Antibody Fv variants against a CdiI immunity protein

The target is a CdiI immunity protein domain-containing protein from Actinomycetes, possibly a single domain of it.

Target sequence: MDNLVRFIHARYEADCHAFAYVAQVFGGEALLDSHLPMLDLIDSLARDYTAMGPDDPRSAGLAHALRVLAQSYAEHPDYRQEWRP

Starting Fv, numbered sequentially along each chain: VH: QVQLVESGGGVVRPGRSLRLSCAASGFTFSNYNMNWVRQAPGKGLEWVAYISSSGYFDYYRDSVKGRFTISRDDSKNTLYLQMNSLRTEDTAVYYCARENRYRRSPSERYIGGFVWGLGTTVTVSS VL: DIVMTQSPLSLSVTPGEPASISCRSSQSLLYKKDANHVDWYLQKPGHSPQLLIYLNSIRYSGVPDRFSGSGSGTEYTLKISRVEAEDVGVYYCMQMLESPYTFGQGTKLEIK

Predicted complex (target, then binder):
Amino acid sequence: MDNLVRFIHARYEADCHAFAYVAQVFGGEALLDSHLPMLDLIDSLARDYTAMGPDDPRSAGLAHALRVLAQSYAEHPDYRQEWRP
Amino acid sequence: QVQLVESGGGVVRPGRSLRLSCAASGFTFSNYNMNWVRQAPGKGLEWVAYISSSGYFDYYRDSVKGRFTISRDDSKNTLYLQMNSLRTEDTAVYYCARENRYRRSPSERYIGGFVWGLGTTVTVSS
Amino acid sequence: DIVMTQSPLSLSVTPGEPASISCRSSQSLLYKKDANHVDWYLQKPGHSPQLLIYLNSIRYSGVPDRFSGSGSGTEYTLKISRVEAEDVGVYYCMQMLESPYTFGQGTKLEIK
């Protein structure tokens, strides 16, 4: 799970850098503005998951949500097949 | 003006520990991801560690995983690198680096790249 | 890990002449068809590195327009249209697509 959360964070940071490029070169910040809150969300989900005990009933749902988020990066070399939802 | 000043370097024997500090000023420290980069004598640059602005995500180059710990104290505007089990190959100048990135603040002018500190020298020798 | 390979490793240039430094990555640094995650740094003798170009082609504030970056995918080039004495030092490319961030070996630029 820690590797899953770290993978997602790294991918969303790369997306934000790319959308910042688009905003700088082509104008407009709509893509960046839509994706910066996802970094905040991922940070919040990671904190909540770390605070959960292994028996917390929300843990399975959060793990599934994180696996779904990771699916958009399944082509990345560091993607692990055990993260399929 | 952005300023990053490292300290805590020195000469130590293999297997010992050092803690590096980086005092930051001239920007809102808590908004920025921070990095350590090192340069062995006569060699190129080598990324060492990263910590996110929240402090929650930390990443390390493989050769330092388990030995080095990056941390931050936003109340003191200070970045740290705890270096345990030092080896001769860890001998280098260590730079603190602010990771520039697009922020949602209207004052953000640029994206990408690092702003570098002055460096502090770590020598690990018998 | 993404390997960054620079060429040449050393360059001697007459003032006023152009210079070109190449950087090759072991995998594509192009992200979402538009963003190439390559930075260029100059480390002047006795100094910390300083940012020249980020995201392949965007000059950092205060960097003279004689510096330009180009390329895409796995091939990147830093060009200096007219080398000046203050340009001496070691130039590094760096990828910031993914951790671990990695640098090229460096290219030492000297004045003839």

All structures and effects on binding described here are computed predictions, not measurements.

Q: What happens when H:Tyr102→Phe removes a hydroxyl from CDR-H3? (H: and L: mark the binder's heavy and light chains; target residues have no prefix.)

A: The mutation is predicted to be harmless but no help, so the starting design remains the incumbent, the best so far. The tyrosine hydrogen bonds to Glu29 and lies against Leu32 and Leu36. Phenylalanine keeps Leu36 and exchanges the others for Cys16 and Leu39, apparently an even trade.

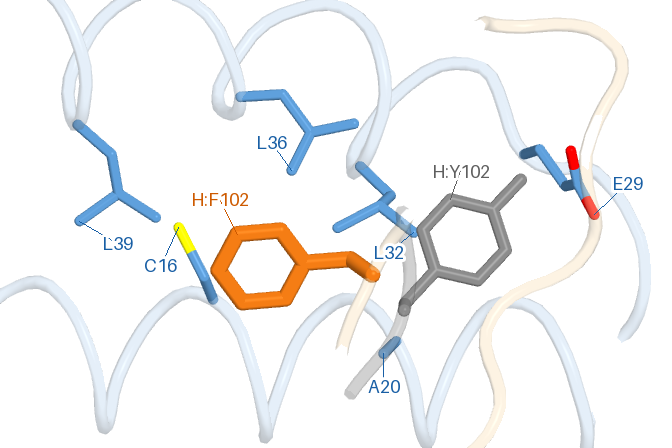
H:Tyr102→Phe, with the old side chain gray, the new one orange, and target residues including Cys16, Glu29 and Leu36 blue. These views use one predicted model apiece and draw its polar contacts as dashes; some don't hold up in repeat predictions, and the text doesn't count them.

Q: How does L:Lys33→Tyr fare in CDR-L1?

A: It is superior by the score and becomes the incumbent. The lysine has no steady partner, whereas tyrosine settles against Phe19, Val22 and Leu31. Covering this hydrophobic patch with a ring probably explains the gain. Nearby, L:Lys32 picks up Asp15 and L:Asp34 eases away from Tyr21.

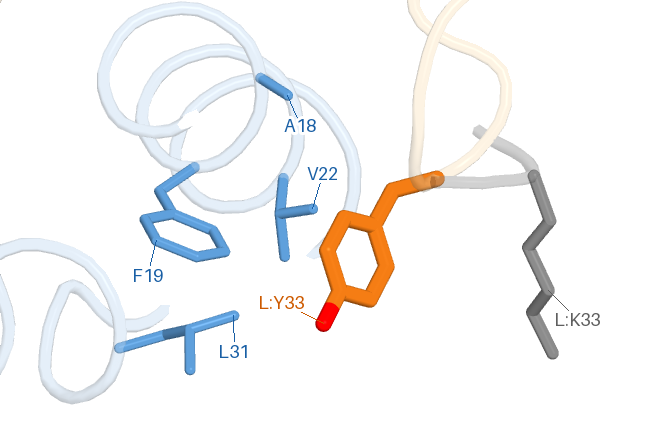
L:Lys33→Tyr beside Ala18, Phe19, Val22 and Leu31.

Q: What does H:Asn33→Arg do in CDR-H1?

A: It is predicted to be harmful and is dropped. The asparagine's hydrogen bond to Glu13 becomes a salt bridge, which sounds attractive. But H:Tyr50 loses its packing against His9, and L:Tyr31 against Asp15, even as H:Tyr56 gains Ala46 and Thr50. Arginine may be too long to fit without disturbing its surroundings.

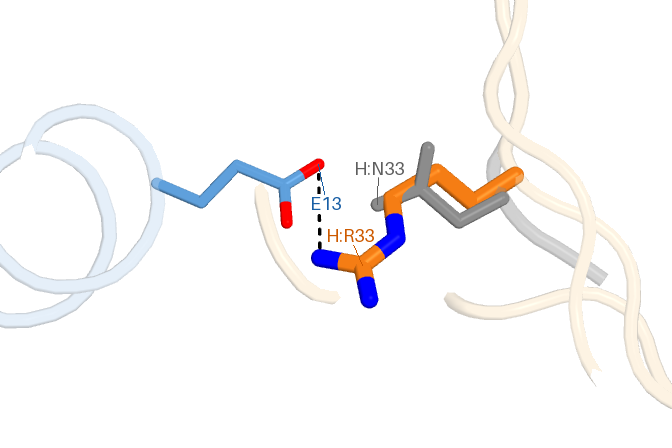
H:Asn33→Arg with the target's Glu13.

Q: And H:Asn33→Gln, which keeps the amide?

A: This variant is inferior by the score, so asparagine stays. Glutamine loses the Glu13 hydrogen bond and only grazes His9, while H:Tyr50's packing and H:Tyr59's hydrogen bond with that histidine disappear. Both longer replacements unsettle the contacts around His9, suggesting that length matters here.

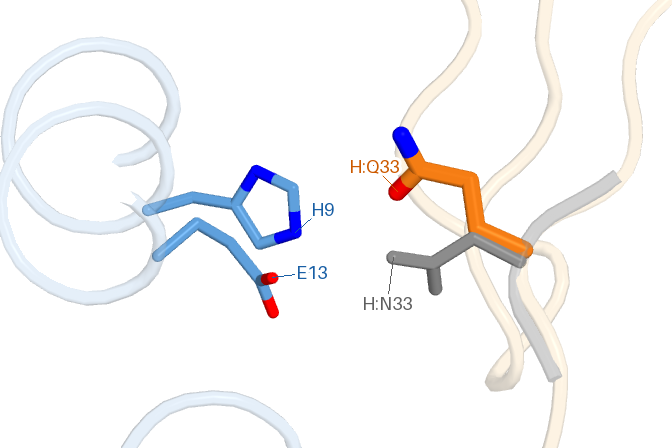
H:Asn33→Gln with His9 and Glu13.

Q: What follows from H:Phe57→Asn in CDR-H2?

A: The mutation is predicted to be very harmful and is rejected. Phenylalanine rests against Val5, Arg6, His9 and Ala46, spanning helical stretches that are distant in sequence. A small polar amide probably cannot fill that space, though the variant's placement is too uncertain to assign new contacts.

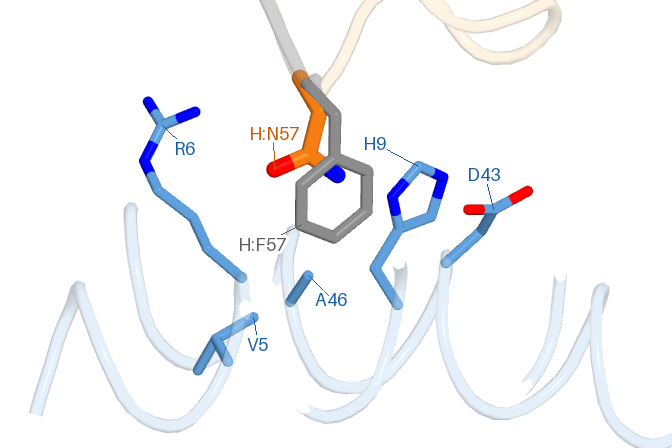
H:Phe57→Asn, laid onto the earlier design's pose, near Val5, Arg6, His9 and Ala46.

Q: How do H:Ser54→Val, H:Tyr102→Leu and L:Lys32→Leu perform together?

A: By the score, the combination is inferior, and the incumbent stands. In CDR-H2, valine touches Asp43 as serine does. H:Leu102 gives up the tyrosine's hold on Leu32 and Leu36, and L:Leu32 trades a salt bridge to Asp15 for glancing contact with Asp15 and Ala18. Either loss could matter, but this round cannot separate them.

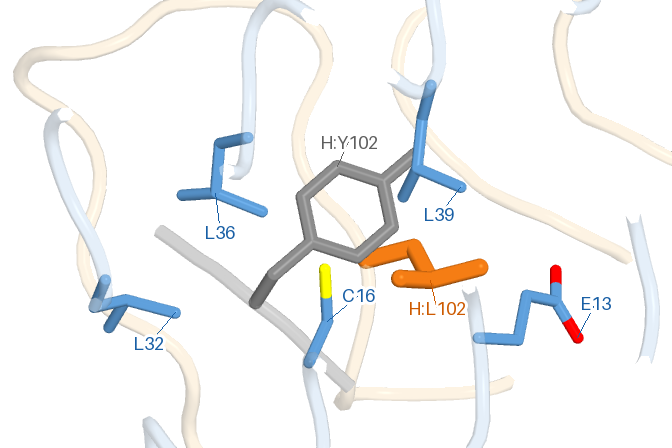
H:Tyr102→Leu with Cys16, Leu32, Leu36 and Leu39.

Q: What about H:Phe57→Arg?

A: It is far inferior by the score, and phenylalanine is kept. Again the complex cannot be modelled with confidence. With both a short polar residue and a long charged one faring badly, the surface around Val5, His9 and Ala46 seems to favor a flat, nonpolar partner.

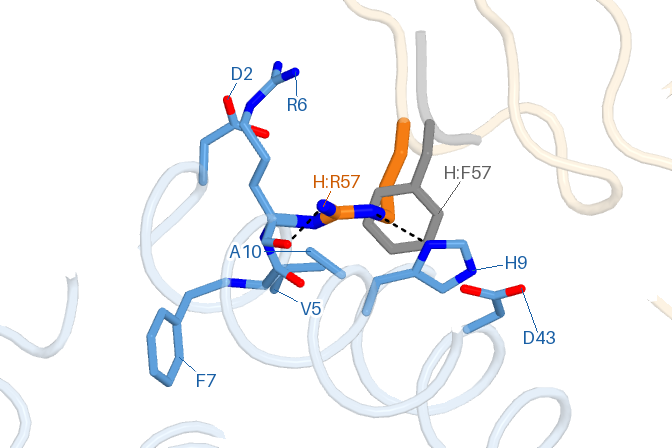
H:Phe57→Arg among Val5, Arg6, His9 and Asp43.

Q: What comes of combining H:Tyr50→His, H:Tyr110→Pro and L:Tyr31→Trp?

A: The set is predicted to be harmful, and none of it is kept. Histidine in CDR-H2 loses the contact with His9. Proline in CDR-H3 preserves a backbone hydrogen bond to Gln24 but leaves His17 and Ala20. Tryptophan in CDR-L1 retains Ala14 and the Asp15 hydrogen bond, while its other packing moves from Asp15 and Ala18 to Tyr73. Thinner packing is a plausible cause, with no single mutation clearly responsible.

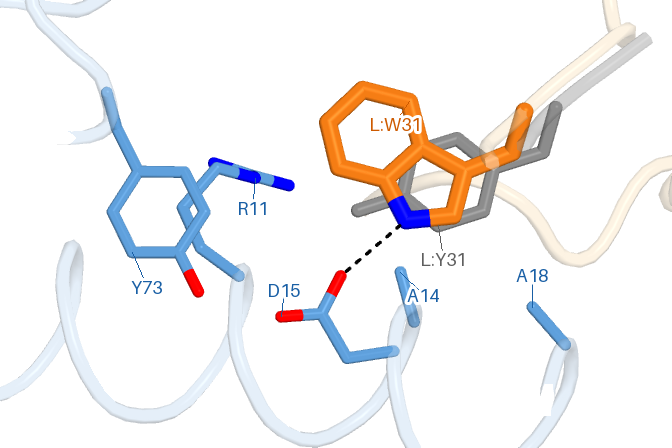
L:Tyr31→Trp with Ala14, Asp15, Ala18 and Tyr73.

Q: Where does a round of H:Arg104→Gln, L:Tyr33→Phe and L:Asp34→Gly land?

A: It is about level by the score, leaving the incumbent in place. Glutamine forfeits CDR-H3's salt bridge to Asp40. Phenylalanine still covers Phe19 and Val22, with Ala18 replacing Leu31, and glycine skims Tyr21 as aspartate does. Unless opposing effects cancel, neither that salt bridge nor the L:Tyr33 hydroxyl is essential.

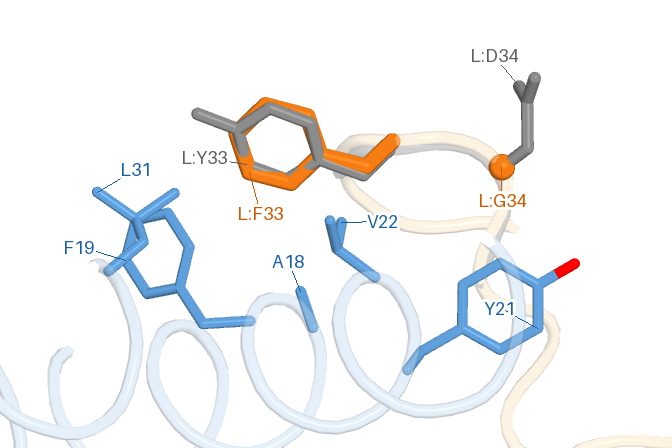
L:Tyr33→Phe and L:Asp34→Gly beside Phe19, Tyr21, Val22 and Leu31.

Q: What is the effect of H:Ser52→Pro, H:Tyr102→Lys and L:Ile58→Leu?

A: Together they are predicted to be harmful and are set aside. Proline in CDR-H2 sits more firmly against His9 than serine does, but H:Tyr50 loses that contact. Lysine finds no stable partner in place of Leu32 and Leu36, and leucine in CDR-L2 keeps Gln24 while releasing Tyr21. A charge is probably a poor match for the target's leucines, although it is not tested alone.

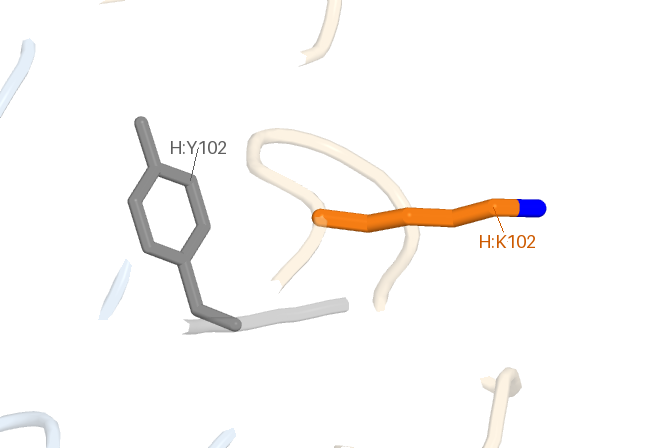
H:Tyr102→Lys, with the old binder laid onto the new pose and no target residue close enough to draw.

Q: How does a larger ring, H:Tyr102→Trp, compare?

A: It is predicted to be harmless, without displacing the incumbent. Tryptophan keeps Leu32 and Leu36 and adds Cys16, His17 and Leu39. Along the loop, H:Ile111 takes over from H:Tyr110 at Ala20 and Gln24. The contacts do not explain why the broader coverage earns nothing.

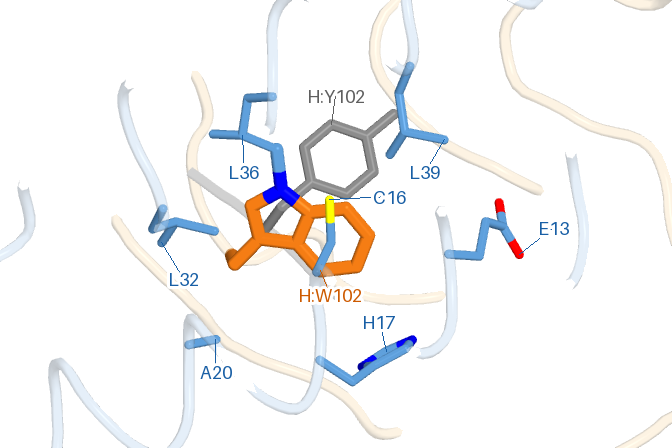
H:Tyr102→Trp with Cys16, His17, Leu32, Leu36 and Leu39.

Q: What does H:Tyr110→Val change?

A: The score is essentially unchanged, and tyrosine stays. Valine makes no lasting contact, giving up the packing against His17 and Ala20 and the backbone hydrogen bond to Gln24. The H:Arg104 salt bridge to Asp40 also goes. These interactions appear to contribute little to predicted binding.

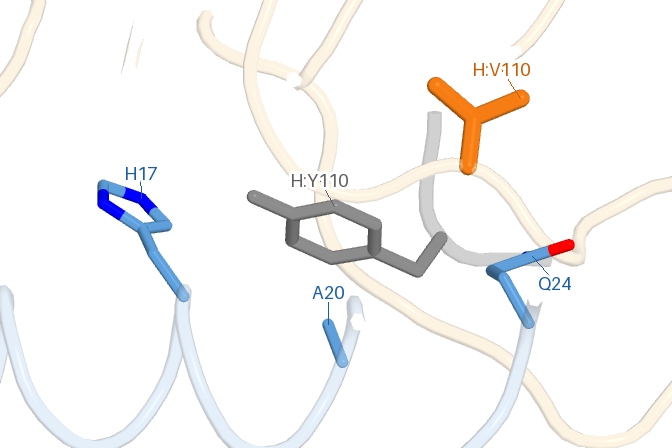
H:Tyr110→Val near His17, Ala20 and Gln24.

Q: How does H:Tyr102→Phe behave now that L:Tyr33 is present?

A: Once more it is predicted to be harmless, and it is not adopted. Phenylalanine holds Leu32 but not Leu36, and H:Arg104 again parts from Asp40. So far, the aromatic residues look interchangeable at this position despite their differing contacts.

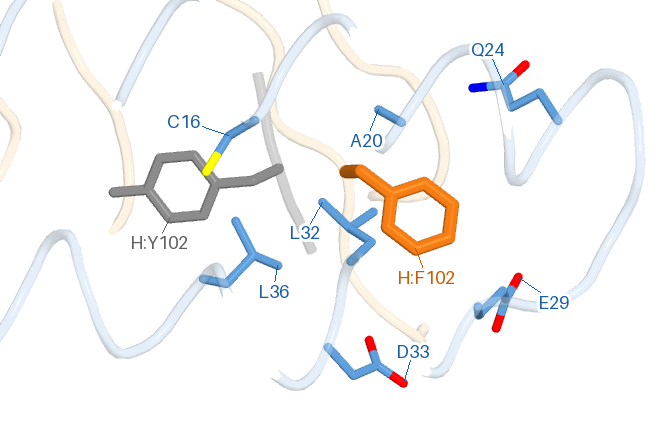
H:Tyr102→Phe with Cys16, Glu29, Leu32 and Leu36.

Q: What happens with L:Met96→Tyr in CDR-L3?

A: This mutation is predicted to be very helpful, and the variant becomes the incumbent. Methionine hardly reaches His17, while tyrosine packs against it. Elsewhere, H:Tyr102 gains packing and a hydrogen bond with Glu13, H:Tyr56 hydrogen bonds to Arg47, and H:Glu99 no longer sits close to the like-charged Glu13. H:Tyr110 lets go of Ala20 and Gln24. A rigid ring probably supports the histidine better than flexible methionine, and may help seat the neighboring loops.

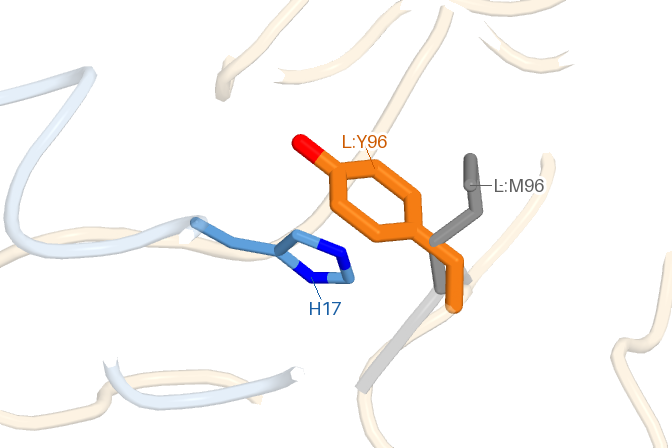
L:Met96→Tyr with the target's His17.

Q: What do H:Tyr56→Phe, H:Arg103→Pro and L:His37→Phe do as a group?

A: They are superior by the score, and all are carried forward. In CDR-H2, phenylalanine gives up Asp43 and the hydrogen bond to Arg47, but lies against Met1, Ala46, Arg47 and Thr50. H:Ser54 gains a backbone hydrogen bond to Arg47, while H:Phe57 loses Arg6 and Ile42. Proline keeps Leu32 and sheds salt bridges to Glu29 and Asp33, perhaps stiffening CDR-H3 in return. In CDR-L1, L:Phe37 meets Ala14 and His17 as histidine does, with a less polar ring. The credit cannot be divided among them.

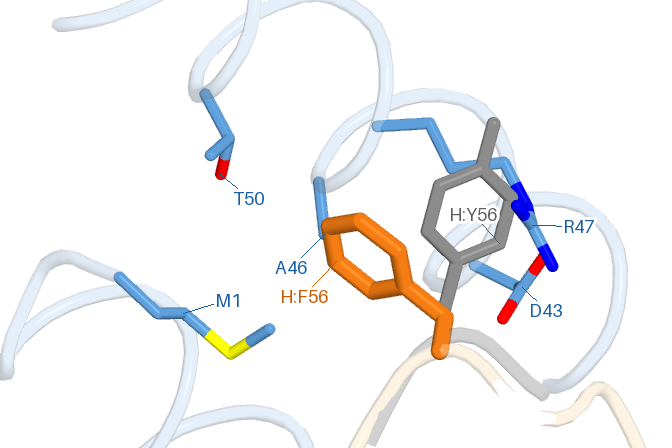
H:Tyr56→Phe with Met1, Asp43, Ala46, Arg47 and Thr50.

That variant is the overall best, far superior to the start by the score and with a confidently predicted interface. It carries H:Tyr56→Phe, H:Arg103→Pro, L:Lys33→Tyr, L:His37→Phe and L:Met96→Tyr.

Final sequence: VH: QVQLVESGGGVVRPGRSLRLSCAASGFTFSNYNMNWVRQAPGKGLEWVAYISSSGFFDYYRDSVKGRFTISRDDSKNTLYLQMNSLRTEDTAVYYCARENRYPRSPSERYIGGFVWGLGTTVTVSS VL: DIVMTQSPLSLSVTPGEPASISCRSSQSLLYKYDANFVDWYLQKPGHSPQLLIYLNSIRYSGVPDRFSGSGSGTEYTLKISRVEAEDVGVYYCMQYLESPYTFGQGTKLEIK

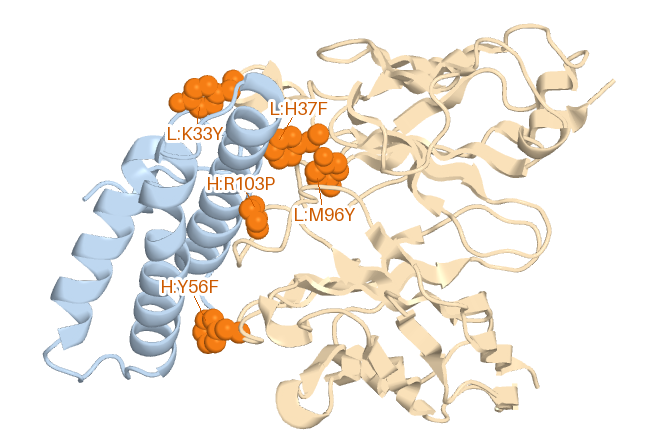
The whole final complex, with the target pale blue, the binder pale orange, and side chains that differ from the start as orange spheres.

For this target, the predictions favor aromatic rings laid against its helices. The clearest cases are H:Phe57 against Val5, His9 and Ala46, L:Tyr96 against His17, and L:Tyr33 on the patch around Phe19 and Val22, where phenylalanine may also serve. H:Phe56, H:Pro103 and L:Phe37 are favored as a set. At H:Tyr102, facing Leu36, the other aromatics tried are tolerated before L:Tyr96 arrives, though the final model uses tyrosine to hydrogen bond with Glu13.

Among polar contacts, the predictions favor a short amide, H:Asn33, beside Glu13, with H:Tyr50 and H:Tyr59 undisturbed at His9. The best design also keeps L:Tyr31 and L:Lys32 at Asp15, although neither is tested alone, while H:Arg104 and H:Tyr110 look more forgiving. The changes to avoid are polar or charged replacements for H:Phe57, longer side chains at H:Asn33 and, more tentatively, nonaromatic residues in place of H:Tyr102.